Researcher: The target is a DUF306 domain-containing protein from Pseudomonadota, possibly one domain of it. The site lies mostly on its strands, and the binder is a nanobody.

Target: MDFQSFLANGQVSVAFGTTYEALPEGFKTIRRHDIDKASGAFALYPDGIELLFEDGRLCLVQYEIARLGTLRLAGNIITGRTSLQDFKGYLDALRISYTECTQDDQQILVTTQHVKIYFENGMFATALKSW

Starting nanobody: ELQLVESGGGLVQAGGSLTVSCAASGRISSISLLGWSRQAPGKERELVAGISKYGYKLYADSVKGRFTISRDNAKNTLYLQMNSLKPEDTAMYYCAALKEGRWYALSTGEADYWGQGTQVTVSG

Co-folded model of the target and the binder:
Amino acid sequence: MDFQSFLANGQVSVAFGTTYEALPEGFKTIRRHDIDKASGAFALYPDGIELLFEDGRLCLVQYEIARLGTLRLAGNIITGRTSLQDFKGYLDALRISYTECTQDDQQILVTTQHVKIYFENGMFATALKSW
Amino acid sequence: ELQLVESGGGLVQAGGSLTVSCAASGRISSISLLGWSRQAPGKERELVAGISKYGYKLYADSVKGRFTISRDNAKNTLYLQMNSLKPEDTAMYYCAALKEGRWYALSTGEADYWGQGTQVTVSG
């Protein structure tokens, strides 16, 4: 699932709450990293995108730029040096609505689809959504 | 080099509460994942709780609803509030830090930095 679609729709190619058993076969060839078997917690990293499962169900999707290196948004390359102002400009160009807040010295953009986009020292760090 | 020092362990009666703390020698604001693991004698180390620098928290099933993890970046300290303690919570509690956010490394003992541990003993 591409980054622009995630920001715009708040969704990946699989729905939140999906079980491992219900995943398309392409996901079942990806290494599964168990975290806590009693709670059904594990992670998959398709193309470096973090899919975290709890109680056997997808509950967190994260695009962390340090792991991914680069992303694409509005025809632009996104890196860990992309500024908050540039990122806002890209969202505006795509007509993706958001609010801005600050928490624990982090600047955060929150899309209307509840994707949280974190900036550290004014530079893009991660975009994530939890269910 | 990050050093982690746990404190606040002790003896407590079943049903009681205790807070353990982990003081870091450097800034934790850049640390992607912080967490608590525990090890009872003769058992494997197991995940208790983790917290990302973006506030996402994950708990082991055995402690859900009883334990609360938090991080205070200004004080470079990680906390674990333990309520409704049971004798089976008796263990050495270890603080762990991961520079890269791979949740599974907290449970496998592959964290980048570990503390020396603090003993929690829950009596009957």

Modeller: The site mixes hydrophobic residues, including I35, L52, L60 and L128, with acidic E50, E54, E64 and E120 and basic R67. Numbering is sequential along each chain, with no antibody scheme. All structures and outcomes here are computed predictions, untested by experiment.

Researcher: Each round is compared with the best design so far, the reference. What does R102L in CDR3 do?

Modeller: Predicted binding is about the same. Leucine keeps arginine's contact with target Y45 and replaces a like-charge encounter with target R67 by packing. However, binder Y104 loses touch with that tyrosine, perhaps cancelling any gain. The starting design remains the reference.

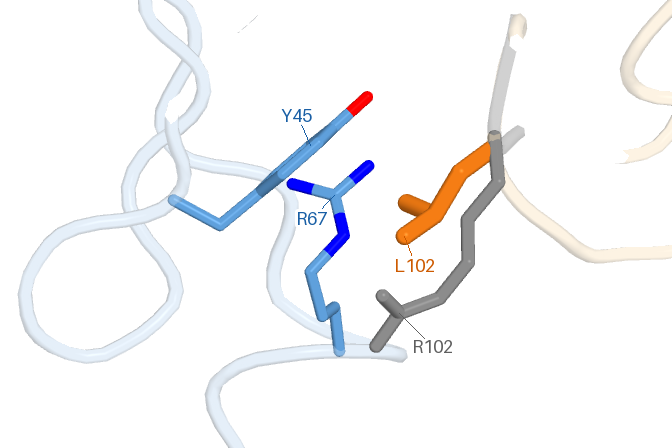
R102L beside target Y45 and R67, with the old side chain gray, the new one orange and target residues blue. Throughout, dashed lines are the polar contacts of just the one model drawn; the description keeps to bonds found in a majority of the models.

Researcher: And Y56L, in CDR2?

Modeller: It is predicted to bind far worse. Tyrosine lies against target L52, L60 and S130 and hydrogen-bonds to E54. Leucine, shorter and nonpolar, keeps only the L60 contact. A new salt bridge from binder K64 to target E54 apparently cannot compensate.

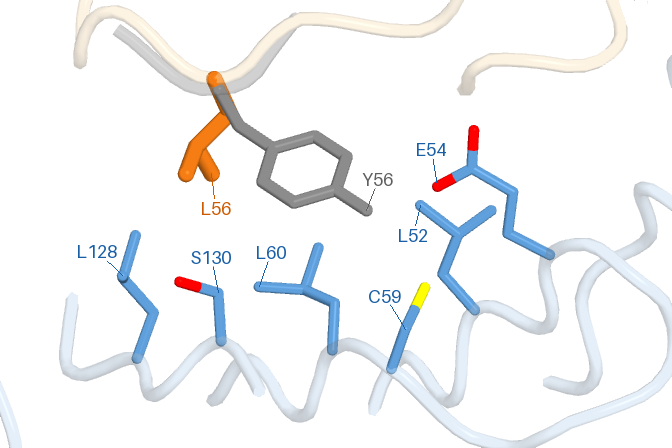
Y56L with target L52, E54, L60 and S130.

Researcher: What about G101D in CDR3?

Modeller: Predicted binding is stronger, and this becomes the reference. Glycine offered only a backbone hydrogen bond to target R67. Aspartate keeps it, adds another to target E64, and hydrogen-bonds to Q62. Those bonds seem to outweigh placing a negative charge near target E50.

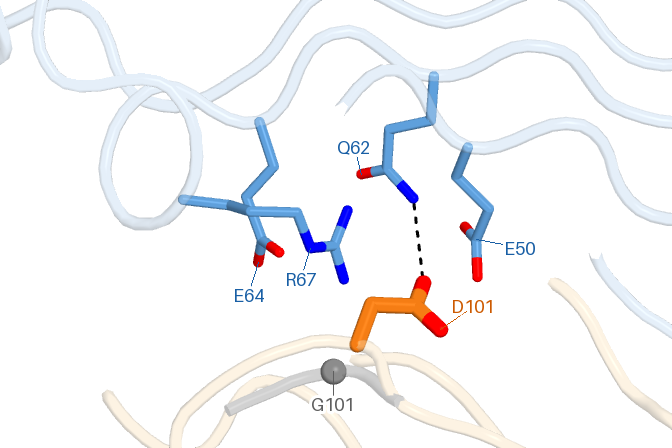
G101D among target E50, Q62, E64 and R67.

Researcher: How does S107Q, further along CDR3, fare?

Modeller: The mutation is predicted to be harmful, so serine stays. Its hydrogen bond to the backbone of target I35 gives way to simple packing. Glutamine is probably too long to make the same bond.

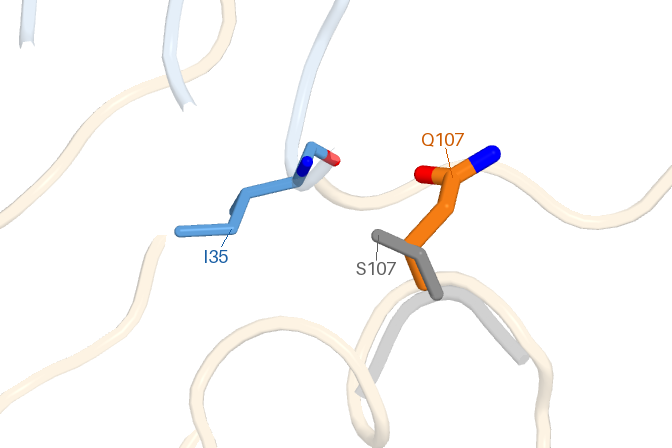
S107Q next to target I35.

Researcher: Back in CDR2, what does Y56R do?

Modeller: It is predicted to be harmless, though no improvement, and the reference stands. Arginine loses target L52 but still touches L60, forms a salt bridge with E54 and hydrogen-bonds to S130. Set beside leucine's result, this suggests that reaching those polar partners matters more than having a ring.

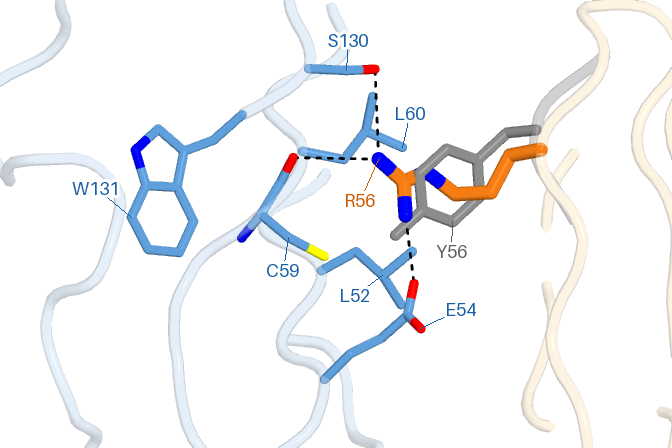
Y56R with target L52, E54, L60 and S130.

Researcher: And the CDR3 charge reversal E100R?

Modeller: Predicted binding hardly changes, so glutamate stays. It only grazes target E64 and R67, and arginine finds no lasting partner, which may explain why the charge matters little here.

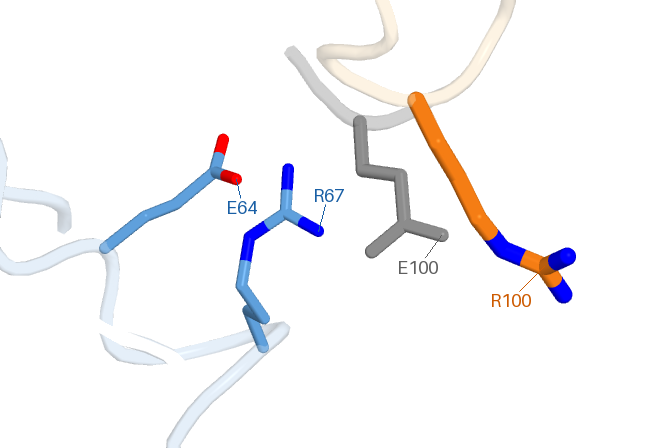
E100R near target E64 and R67.

Researcher: What happens with Y56I and L58F in CDR2, plus S107N?

Modeller: The combination is predicted to bind far worse. It has no reliably modelled pose, so its contacts are unknown. It replaces the tyrosine bonded to target E54, the serine bonded to target I35, and a leucine nestled against target I35, A41, L52 and E54. No single mutation can be blamed.

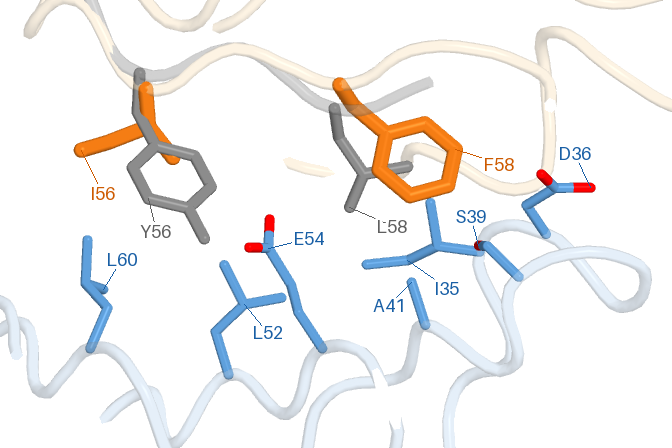
Y56I and L58F with target I35, L52, E54 and L60.

Researcher: How about S107Y alone?

Modeller: Predicted binding is weaker. Tyrosine merely brushes target I35, and the bond to its backbone disappears, as with glutamine. Binder framework residue D61 also loses target D36 and A38, suggesting that the bulk shifts neighbouring contacts. Serine is retained.

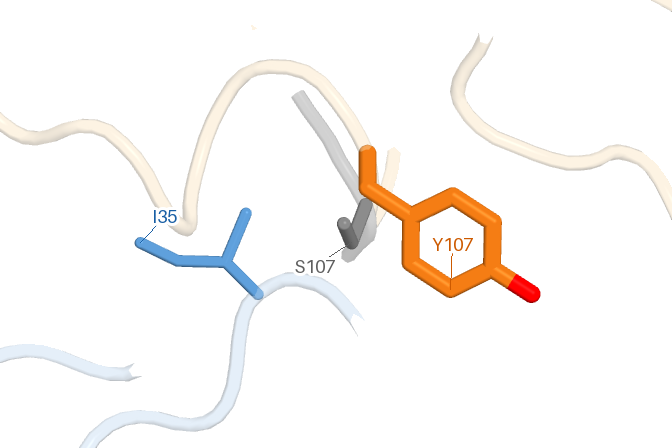
S107Y beside target I35.

Researcher: What do K53L and L58E in CDR2 do together with R102L?

Modeller: They are predicted to be very harmful, and the nanobody cannot be placed with confidence. K53L removes the charge that paired with target E120, while L58E puts an acid where leucine met target I35, L52 and acidic E54. Either could be costly, whereas R102L alone was neutral earlier.

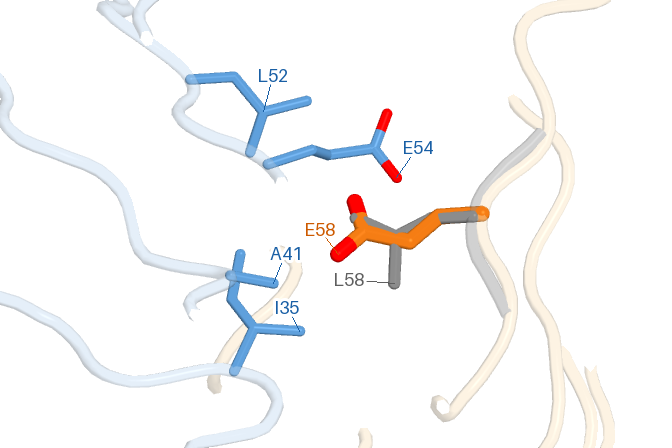
L58E laid onto the earlier design's pose, with target I35, A41, L52 and E54.

Researcher: And Y54V, K57R and Y59T, all in CDR2?

Modeller: This variant is predicted to bind better, and all three mutations join D101 in the reference. Valine keeps tyrosine's packing against target Y118 and L128 but gives up Q106, T126 and the hydrogen bond to E120. Binder positions 57 and 59 go from marginal contact to nothing steady. Meanwhile, binder K53 gains a backbone hydrogen bond to target Q106, and binder E100 settles against target R67. The loops may sit better, but the credit cannot be divided.

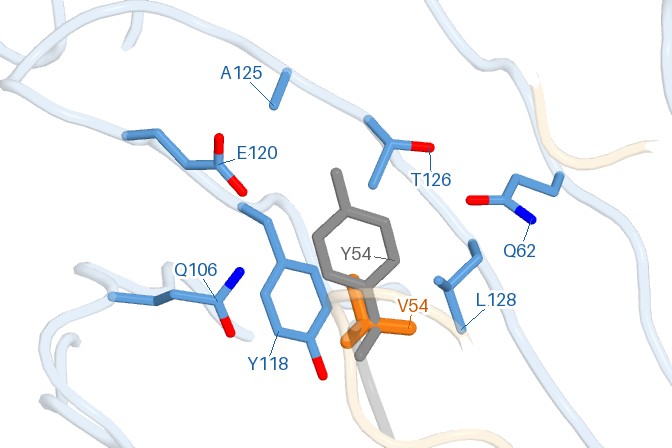
Y54V with target Q106, Y118, E120, T126 and L128.

Researcher: What about V54Y with the CDR3 mutations D101R and Y104Q?

Modeller: Predicted binding is much weaker, so the reference holds. Tyrosine 54 regains its old contacts. Arginine 101 forms salt bridges with target E50 and E64, but loses aspartate's hydrogen bonds and approaches positive R67. Glutamine 104 touches target I35 instead of H33 and Y45. The CDR3 losses may outweigh the new salt bridges, though this round isolates nothing.

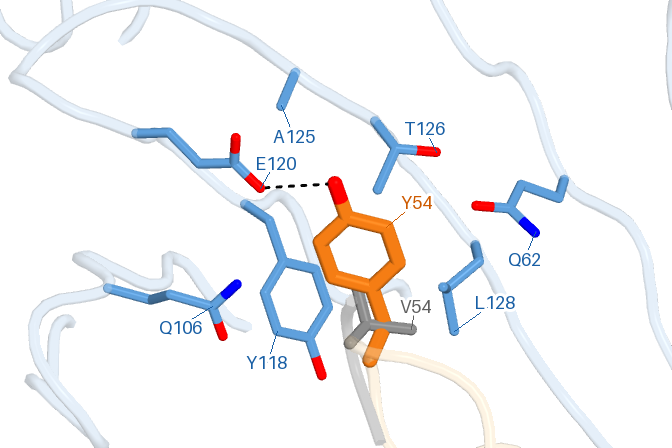
V54Y with target Q106, Y118, E120, T126 and L128.

Researcher: What does D101S do?

Modeller: It is predicted to be helpful and enters the reference. Serine preserves the backbone hydrogen bonds to target E64 and R67 and trades the bond to Q62 for one to E50. A likely repulsion between acids thus becomes a favourable contact, a plausible source of the gain.

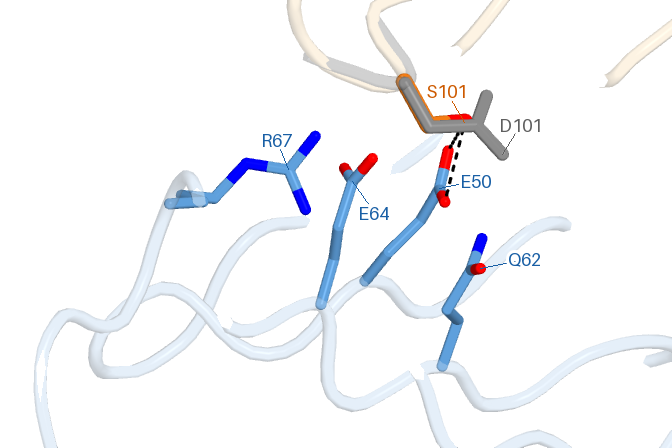
D101S among target E50, Q62, E64 and R67.

Researcher: How do V54L, E100Y and Y104F fare together?

Modeller: They are predicted to bind far worse and are dropped. Leucine still meets target Y118 and L128, and phenylalanine still meets target H33 and Y45. Binder position 100 moves from target R67 to A66, and binder K53 loses its packing against target E120. These modest changes don't explain so large a loss.

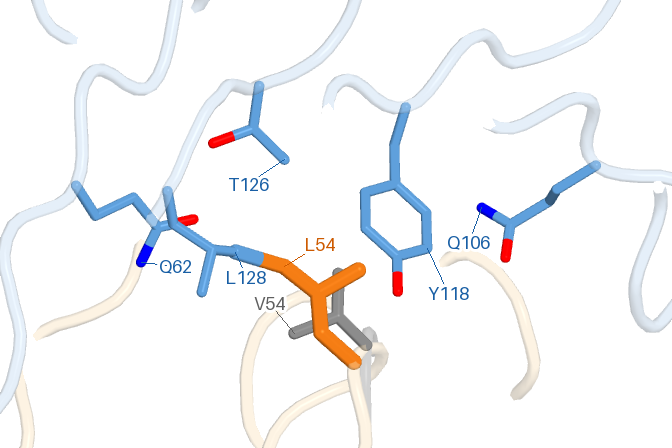
V54L beside target Y118 and L128.

Researcher: And R102G?

Modeller: Predicted binding is far weaker, so arginine stays. The contacts offer little explanation: both residues only skim target Y45 and R67, and binder E100 even gains a salt bridge to the latter. Since leucine was tolerated earlier, glycine may make CDR3 too flexible.

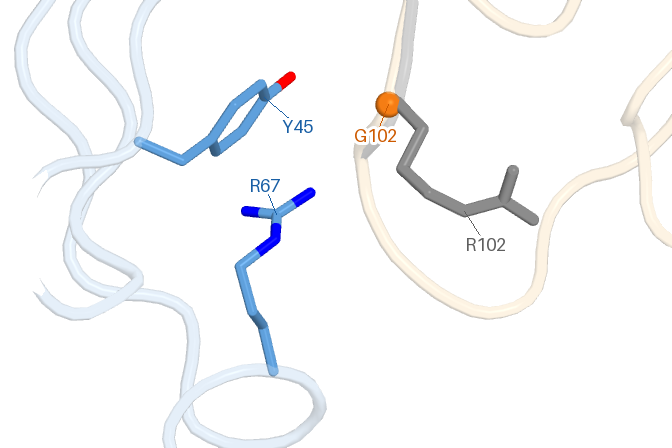
R102G near target Y45 and R67.

Researcher: What about S32N in CDR1, with R102I and W103H in CDR3?

Modeller: The set is predicted to be very harmful, with no dependable pose to inspect. In the reference, binder S32 hydrogen-bonds to target E64, and binder W103 rests on target I35 and L52. Smaller, more polar histidine may cover that patch poorly, but the other mutations could contribute.

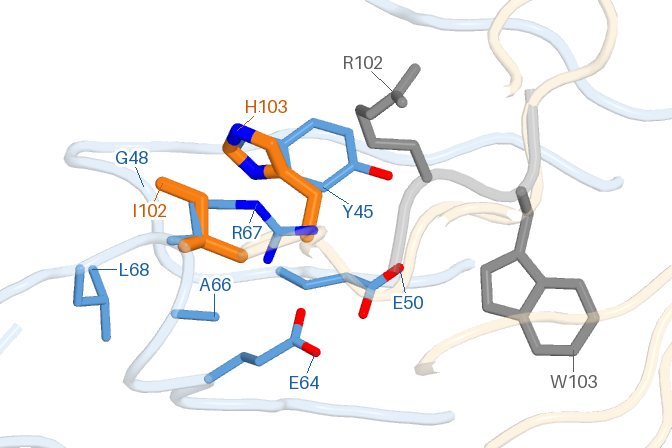
W103H and R102I laid onto the earlier design's pose, with target Y45, E50, E64 and R67.

Researcher: What happens with S101W?

Modeller: It is predicted to bind much worse. Tryptophan spreads over target Q62, E64 and T126 and keeps the backbone bond to R67, but loses the hydrogen bonds to E50 and E64. Binder V54 also parts from target L128, and binder E100 from target R67. The ring probably crowds this polar spot, and serine stays.

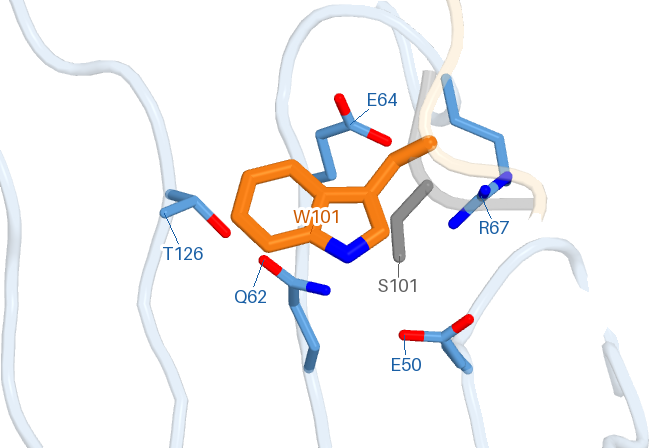
S101W among target E50, Q62, E64, R67 and T126.

Researcher: And S32A, V54Y and S101D together?

Modeller: Predicted binding is much weaker, leaving the reference unchanged. Alanine loses the hydrogen bond to target E64, and aspartate again sits near target E50, now without its backbone bond to E64. Tyrosine recovers its broader contacts. The earlier D101S result implicates aspartate, but each mutation's share is uncertain.

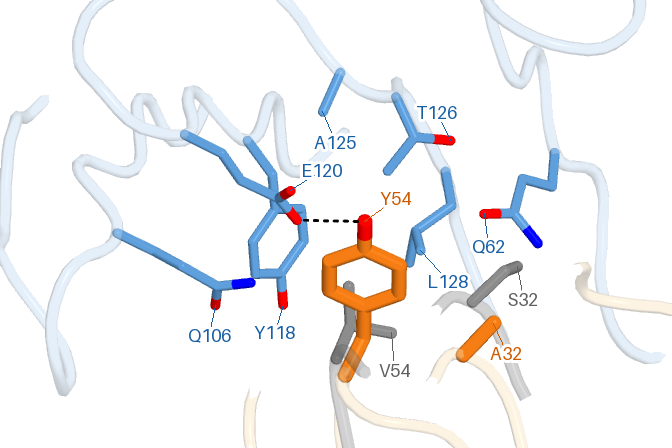
V54Y and S32A with target Q106, Y118, E120 and L128.

Researcher: Which design is best overall?

Modeller: The one carrying Y54V, K57R, Y59T and G101S. It is predicted to bind far better than the start, with a confidently modelled interface.

Its sequence: ELQLVESGGGLVQAGGSLTVSCAASGRISSISLLGWSRQAPGKERELVAGISKVGYRLTADSVKGRFTISRDNAKNTLYLQMNSLKPEDTAMYYCAALKESRWYALSTGEADYWGQGTQVTVSG

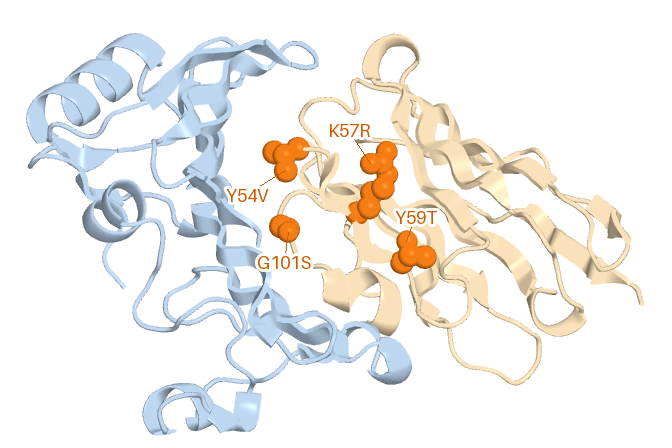
The whole final complex, with the target pale blue, the binder pale orange and side chains differing from the start as orange spheres.

Researcher: So what does this target want from a binder?

Modeller: The predictions favor a small, neutral hydrogen-bonding residue at binder position 101, facing target E50, E64 and R67, and serine at 107 for the backbone of target I35. Position 56 suits a long side chain with a polar end, tyrosine or arginine, reaching target E54 and S130.

Other preferences rest on contacts and combined mutations. Hydrophobic binder L58 and W103 cover target I35 and L52, binder V54 meets target Y118 and L128, and binder Y104 lies against target H33 and Y45. Binder K53 and S32 supply polar partners for target E120 and E64, respectively.

The predictions argue against bulk at 101 or 107, leucine at 56, glycine at 102 and probably an acid at 58. Extra packing or salt bridges are no assurance of stronger predicted binding when existing hydrogen bonds are lost.